The target is a VapC family toxin from a type II toxin-antitoxin system of Plasticicumulans sp.: MIVVDAGALAAVLFLEAGYEPTLARIGEAPLCAPTLLPYELTNIRIVKERRQPSLAAALALQFDAFLRLDIDYVTPFQPEVAALARRYAVTAYDAAYLWLALTRSLPLVTIDSRLHTAWQQATAPHPS

The starting binder is a nanobody: EVQLVESGGGLVQAGGSLRLSCVASGIPVRDDTLAWYRQPPGNERDWVATISPDEIGYADSVKGRFTVSRDNAKNTLYLQMNSLEPEDTATYYCWDVDDVIWGQGTLVTVSS

Modelled complex:
């Protein structure tokens, strides 16, 4: 099982340029995400439609495929999300993904550089 | 060395009580968000309780039975567990959320 963020999933789902490495990282793994993910993916779809209205029908089909994915959705605990957001200087939205990966000890698949850096810092060995 | 060490786990009969402790060393925890999580045998780690500077929260399954507290002078987090049920059987972990440090865990076994 892996935690996937909205940017990584959107890259694969909507076939964004350079998606192939992200698809390889996801593979056939079961997906886990915060309850935030569907709202983020809906927003990504709407932004793409506004930029290129001729793609609306294709985006709708790709979004229907997303709605059929069996994603394990988890409700984040907000005080812990807030603590992580402050600690790693990321948004609460990014921290929700970090929280889920940390509390379940799961790999995090993201293409967002801030979230990736936060993940690396959070999983680095502590000094002893 | 920076670490969290849980203690107070053990075998207890249903309806009984236990008090878990988590002592932090090498870091101050007075301003941190601290949490208890538990991992039942063969299951994922589940949230139990969180204490932050501003608020306290409990999972629905433990509300009214468990109480989280801290003693900043002793750099220690506590979990008072009352009216224990077999479903509370798990390894209990403390977590310093701010510093992303987990304890090693303490086993609680509740027999019927």
């Amino acid at each position: 099982m892996i935690v996937v963020d909205a940017g990584a999933l959107a890259a694969v789902l909507f076939l964004e340029a350079g998606y192939e490495p992200t698809l390889a990282r996801i593979g056939e793994a079961p997906l886990c995400a915060p309850t935030l993910l569907p709202y983020e993916l809906t927003n990504i779809r709407i932004v793409k439609e506004r930029r290129q209205p001729s793609l609306a029908a294709a985006l709708a089909l790709q979004f229907d495929a997303f709605l059929r994915l069996d994603i394990d959705y988890v409700t984040p605990f907000q005080p812990e999300v807030a603590a992580l957001a402050r600690r790693y200087a990321v948004t609460a939205y990014d921290a929700a993904y970090l929280w889920l990966a940390l509390t379940r000890s799961l790999p995090l698949v993201t293409i967002d550089s801030r979230l990736h850096t936060a993940w690396q810092q959070a999983t680095a060995p502590h000094p002893s | 060395e920076v670490q969290l060490v849980e203690s107070g786990g053990g075998l207890v009969q249903a309806g009984g009580s236990l008090r878990l402790s988590c002592v932090a060393s090498g870091i101050p925890v007075r301003d941190d968000t601290l949490a208890w999580y538990r991992q039942p045998p063969g299951n994922e780690r589940d949230w139990v309780a969180t204490i932050s500077p501003d608020e306290i929260g409990y999972a629905d399954s433990v509300k009214g039975r468990f109480t989280v507290s801290r003693d900043n002078a002793k750099n220690t987090l506590y979990l008072q567990m009352n009216s224990l049920e077999p479903e509370d059987t798990a390894t209990y972990y403390c977590w310093d959320v701010d510093d992303v440090i987990w304890g090693q865990g303490t086993l609680v076994t509740v027999s019927s």

All structures and outcomes here come from computation, and none has been measured in an experiment. Residues are numbered sequentially along each chain, not by an antibody scheme.

The site is mostly helical. The target's Glu80 meets the binder's Tyr37, Thr50, Trp95 and Val97, while the target's Phe77 and Pro79 lie against the binder's Trp47 and Glu55. The binder's CDR3 loop also reaches target residues including Arg87, Tyr88, Leu102 and His126. Each step makes swaps in the incumbent, the best binder so far.

Step 1 swaps Thr33 to Met in CDR1 and Asp98 to Glu in CDR3, for a predicted gain. Threonine only grazes the target's Pro79, Glu80 and Ala83, whereas the longer methionine rests against them. Glu98 keeps a backbone hydrogen bond to the target's Arg87, adds one to Tyr88, and lies against Ala83 and Arg87. Fuller packing may outweigh losses elsewhere, including the bond from binder Val100 to target His126. Neither swap can be credited alone, and both carry forward.

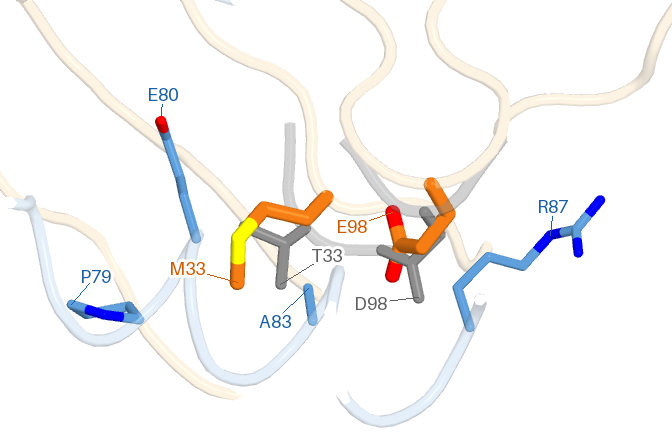
Thr33 to Met and Asp98 to Glu, with old side chains gray, new ones orange, and the target's Pro79, Glu80, Ala83 and Arg87 blue. These views use one predicted model apiece and draw its polar contacts as dashes; a bond that most other predictions lack is treated as absent in the text.

Step 2 changes Met33 to Leu, and predicted binding is sharply reduced. The variant cannot be placed reliably on the target, so its contacts are unknown. Perhaps flexible, unbranched methionine fits along the target's Pro79, Glu80 and Ala83 in a way that leucine cannot. Met33 stays.

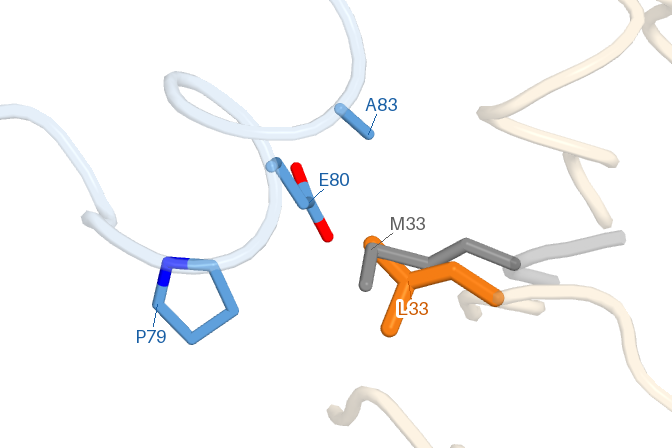
Met33 to Leu beside the target's Pro79, Glu80 and Ala83.

Step 3 pairs Met33 to Tyr with Glu55 to Leu in CDR2. The result is expected to be a much weaker binder and is dropped. Both original residues touch the target's Pro79, and no dependable complex emerges with their replacements. A rigid ring may crowd position 33, though either swap could be responsible.

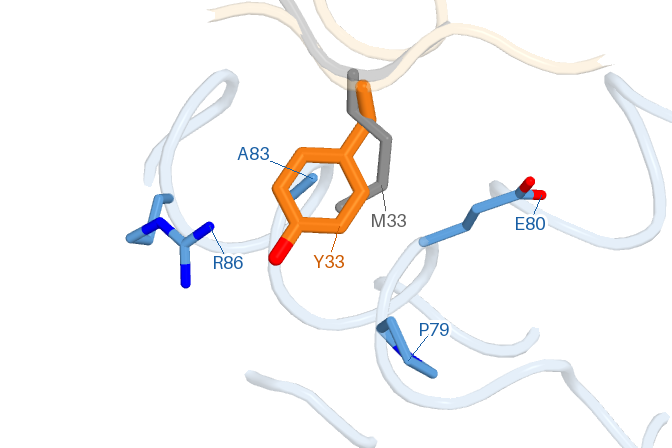
Met33 to Tyr with the target's Pro79, Glu80, Ala83 and Arg86.

Step 4, Ala35 to Asp in CDR1 plus Trp95 to Gln in CDR3, brings a large predicted loss. The new arrangement is uncertain, but chemistry suggests two costs. Glutamine lacks the broad ring that covers the target's Glu80, Trp99, Leu102 and Thr103, and aspartate puts a negative charge near the negative Glu80. The incumbent stands.

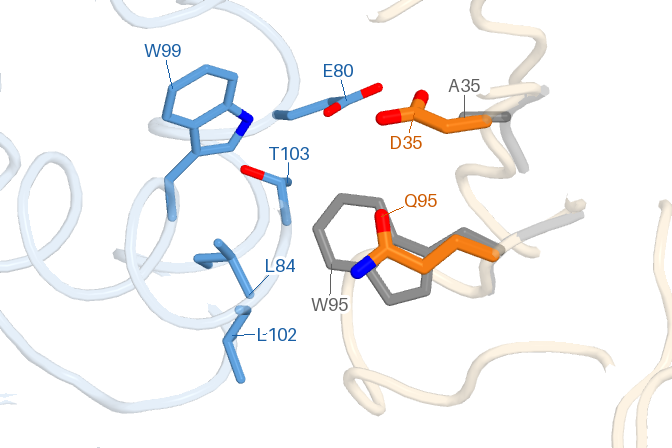
Ala35 to Asp and Trp95 to Gln, overlaid on the earlier pose, with the target's Glu80, Leu84, Trp99, Leu102 and Thr103.

In step 5, Glu55 to Ile comes with Asp99 to Asn in CDR3, and the modelled interaction gets stronger. The contacts do not explain it: position 55 still touches the target's Pro79, and position 99 keeps its backbone hydrogen bond to His126. Isoleucine may suit the nonpolar proline ring, or shedding negative charge may help. Both swaps join the incumbent.

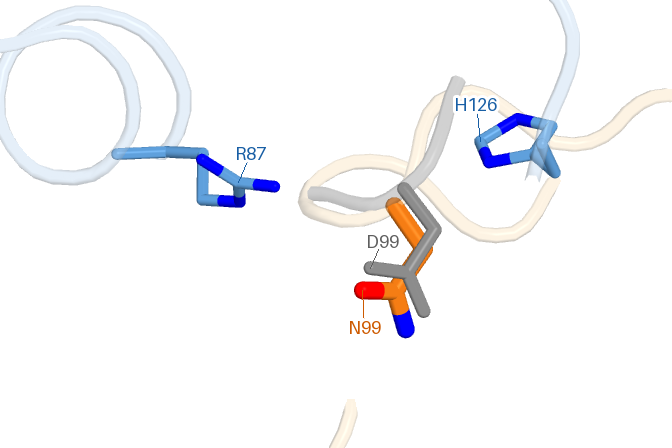
Asp99 to Asn with the target's Arg87 and His126.

Step 6 takes Val97 to Leu, a variant predicted to bind far more weakly. Valine sits against the target's Glu80 and Leu84, and with leucine the binder finds no convincing placement. The space may be too tight for another carbon, and valine is kept.

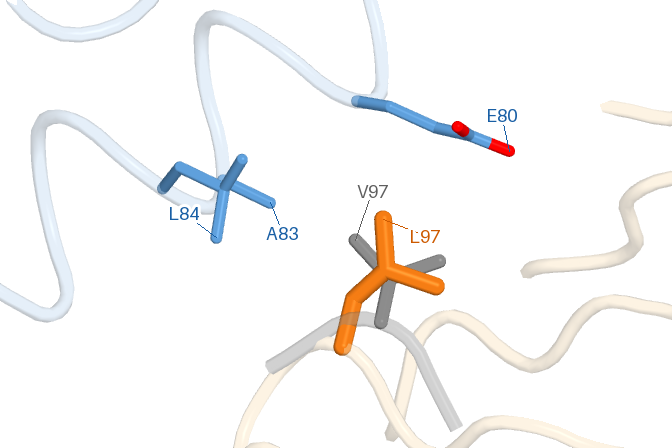
Val97 to Leu near the target's Glu80, Ala83 and Leu84.

Step 7 swaps Thr50 to Asp and Ile55 to Leu, both in CDR2. Predicted binding falls steeply, and neither is kept. Thr50 touches the target's Phe77 and hydrogen-bonds to Glu80, which an aspartate would probably repel. Without a trustworthy structure, an effect of leucine near the target's Pro79 cannot be excluded.

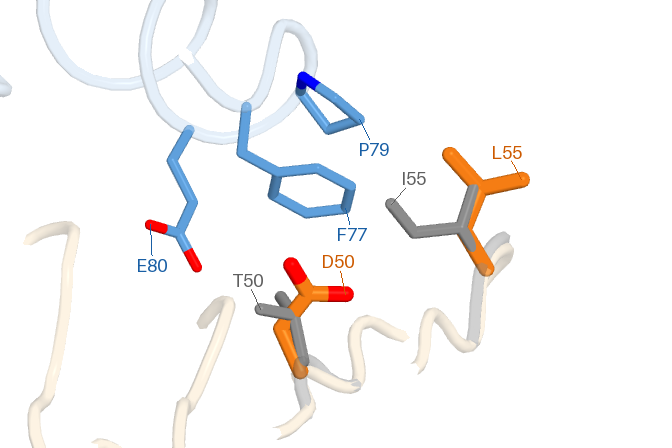
Thr50 to Asp and Ile55 to Leu, overlaid on the earlier pose, with the target's Phe77, Pro79 and Glu80.

Step 8 tries Val97 to Ile, and the modelled interaction gets much weaker. Isoleucine still meets the target's Glu80 and Leu84, so the contacts offer no explanation. Like leucine, it is one carbon larger than valine, which again suggests a size limit. The incumbent remains.

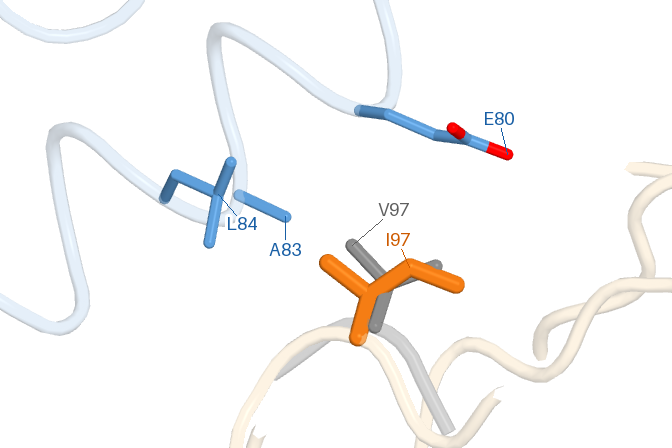
Val97 to Ile near the target's Glu80, Ala83 and Leu84.

Step 9 changes Ala35 to Val, at a heavy predicted loss. Alanine just brushes the target's Glu80, and valine leaves the binding geometry unresolved. Since no charge is added, the likely trouble is bulk, which could apply to the earlier aspartate too. Ala35 stays.

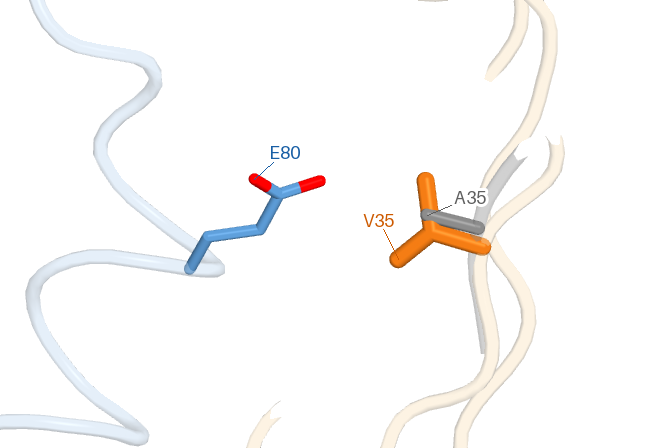
Ala35 to Val beside the target's Glu80.

Step 10 combines Met33 to Ile with Thr50 to Ile. Predicted binding is greatly reduced, no reliable complex forms, and both are discarded. Isoleucine lacks the hydroxyl that Thr50 offers the target's Glu80, and it adds a branch where methionine lies along Pro79 and Glu80. Either change could account for the loss.

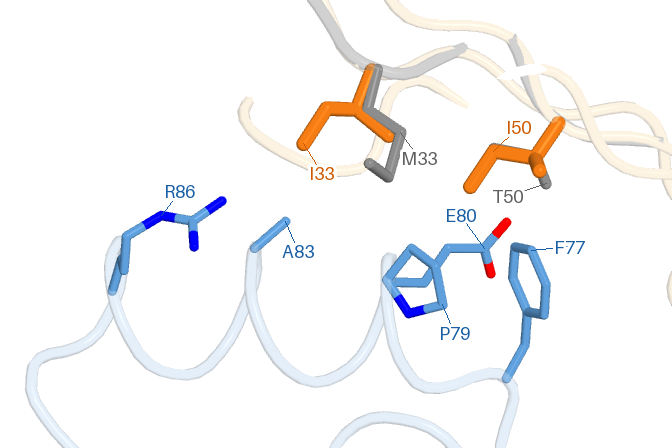
Met33 to Ile and Thr50 to Ile, overlaid on the earlier pose, with the target's Phe77, Pro79, Glu80, Ala83 and Arg86.

With Asn99 to Tyr, step 11 is expected to give a weaker binder. Tyrosine keeps the backbone bond to the target's His126 and adds contact with Arg87, but the binder's Glu98 loses touch with the target's Ala83. Accommodating the ring may displace its neighbour. Asn99 is retained.

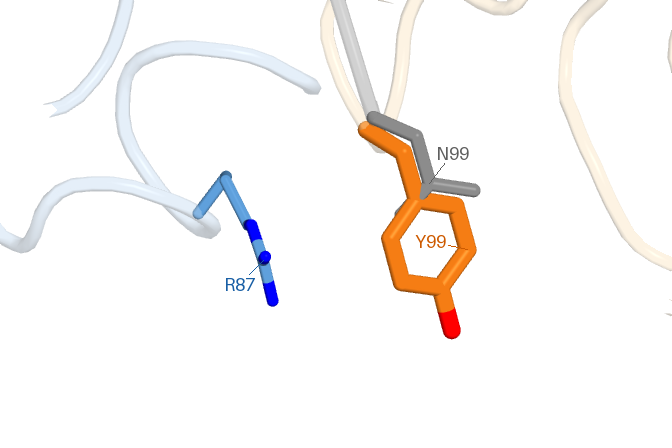
Asn99 to Tyr beside the target's Arg87.

Step 12 swaps Val100 to Asp and Ile101 to Lys in CDR3, and the predicted loss is large. In the incumbent, Val100 nestles among the target's Tyr88, Leu102 and Ala122, with its backbone bond to His126 back in place, and Ile101 leans on that histidine. The variant's position is uncertain, but burying charge on this largely nonpolar patch is probably costly. Neither swap survives.

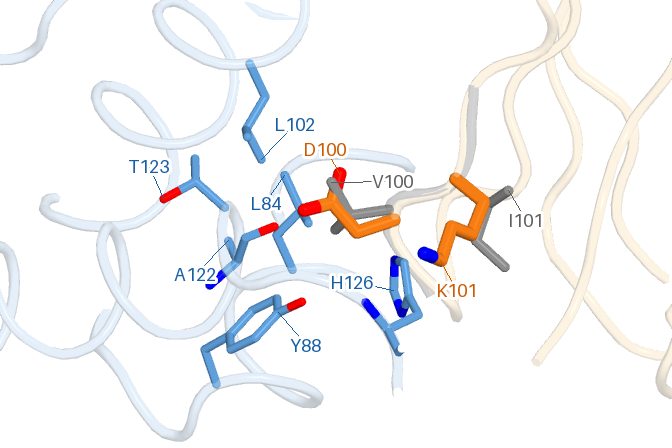
Val100 to Asp and Ile101 to Lys, overlaid on the earlier pose, with target residues including Tyr88, Leu102, Ala122 and His126.

Step 13 puts Thr50 to Asp together with Val97 to Ile. This design is predicted to bind much more weakly, settles into no clear orientation and is set aside. Ile97 alone causes a large predicted loss in step 8, so the suspected repulsion between Asp50 and the target's Glu80 remains unproven.

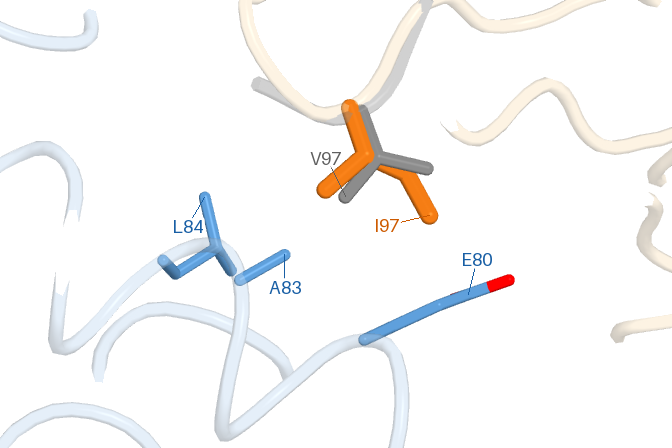
Val97 to Ile, overlaid on the earlier pose, with the target's Glu80, Ala83 and Leu84.

Step 14 changes Val97 to Pro, and predicted binding is reduced. Proline keeps contact with the target's Glu80 but loses Leu84. The binder's Trp95, Glu98 and Asn99 also give up their respective links to the target's Leu102, Ala83 and His126, suggesting a reshaped loop. A new hydrogen bond from binder Arg45 to the backbone of target Thr103 and a salt bridge from binder Asp46 to target Arg104 apparently do not compensate. Valine stays.

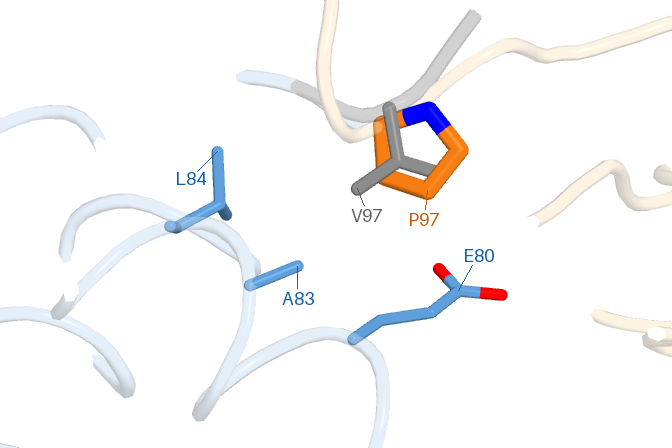
Val97 to Pro near the target's Glu80, Ala83 and Leu84.

In step 15, Ile101 to Gln, the modelled interaction gets weaker. Packing against the target's His126 gives way to a hydrogen bond, and the binder's Glu98 slips off the target's Ala83. A polar bond must compete with water, so it may be worth less here than nonpolar contact. The incumbent keeps Ile101.

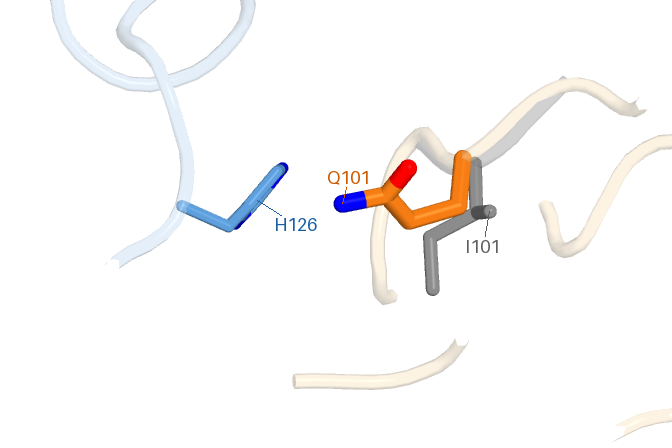
Ile101 to Gln beside the target's His126.

Step 16 swaps Gly57 to Trp in CDR2, and the design is predicted to bind more tightly. Glycine makes no lasting contact, while tryptophan spreads over the target's Phe77 and Pro79. The binder's Ile55 loses its contact with Pro79, but covering both nonpolar rings seems a worthwhile trade. This becomes the incumbent.

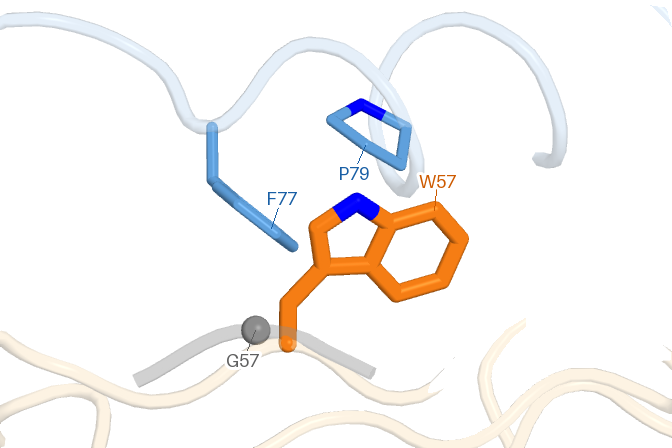
Gly57 to Trp with the target's Phe77 and Pro79.

Step 17 makes Pro28 to Asp in CDR1 and Ser52 to Thr in CDR2, leaving predicted binding essentially unchanged. Neither position consistently reaches the target before or after, which probably explains the indifference, although the binder's Met33 regains contact with the target's Ala83. The swaps are not adopted.

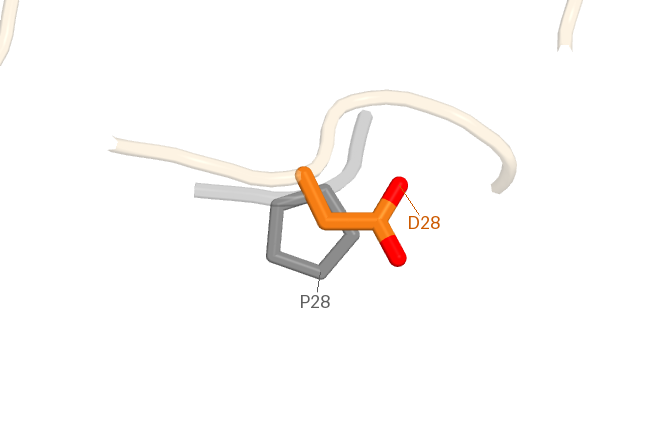
Pro28 to Asp, with no target residue close enough to draw.

The best design overall comes from step 16 and is expected to be a much stronger binder than the start. It carries Thr33 to Met, Glu55 to Ile, Gly57 to Trp, Asp98 to Glu and Asp99 to Asn: EVQLVESGGGLVQAGGSLRLSCVASGIPVRDDMLAWYRQPPGNERDWVATISPDIIWYADSVKGRFTVSRDNAKNTLYLQMNSLEPEDTATYYCWDVENVIWGQGTLVTVSS

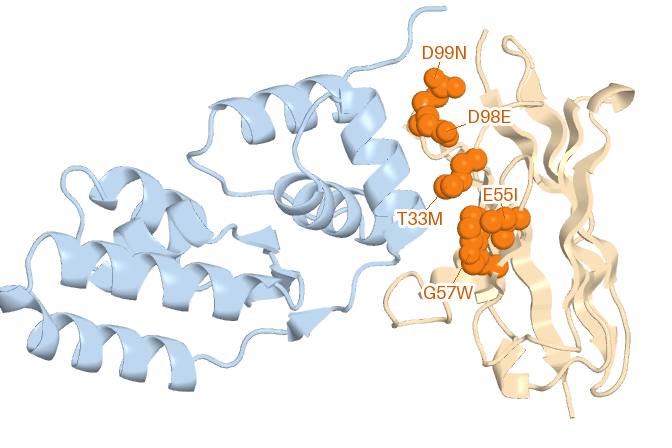
The final complex, with the target pale blue, the binder pale orange, and side chains that differ from the start as orange spheres.

The predictions favor a binder that fits closely around the target's Glu80, with hydrogen bonds from Tyr37 and Thr50 and packing from a broad Trp95, a flexible Met33 and a compact Val97, while Ala35 stays small. They favor aromatic cover for the target's Phe77 and Pro79, supplied by Trp47 and Trp57. In CDR3, they prefer nonpolar Val100 and Ile101 against the target's Tyr88, Leu102, Ala122 and His126, with backbone hydrogen bonds to Arg87 and His126. The binder's Ile55, Glu98 and Asn99 belong to the favored combination, though each enters with a partner swap.

The clearest things to avoid are extra bulk at binder positions 35 and 97, leucine at 33, proline at 97, tyrosine at 99 and a polar replacement at 101. Paired swaps also argue, less firmly, against acids near the target's Glu80 and charges on its nonpolar patch. In these models, added size pays where it reaches available nonpolar surface, while near Glu80 a single extra carbon can bring a large predicted loss.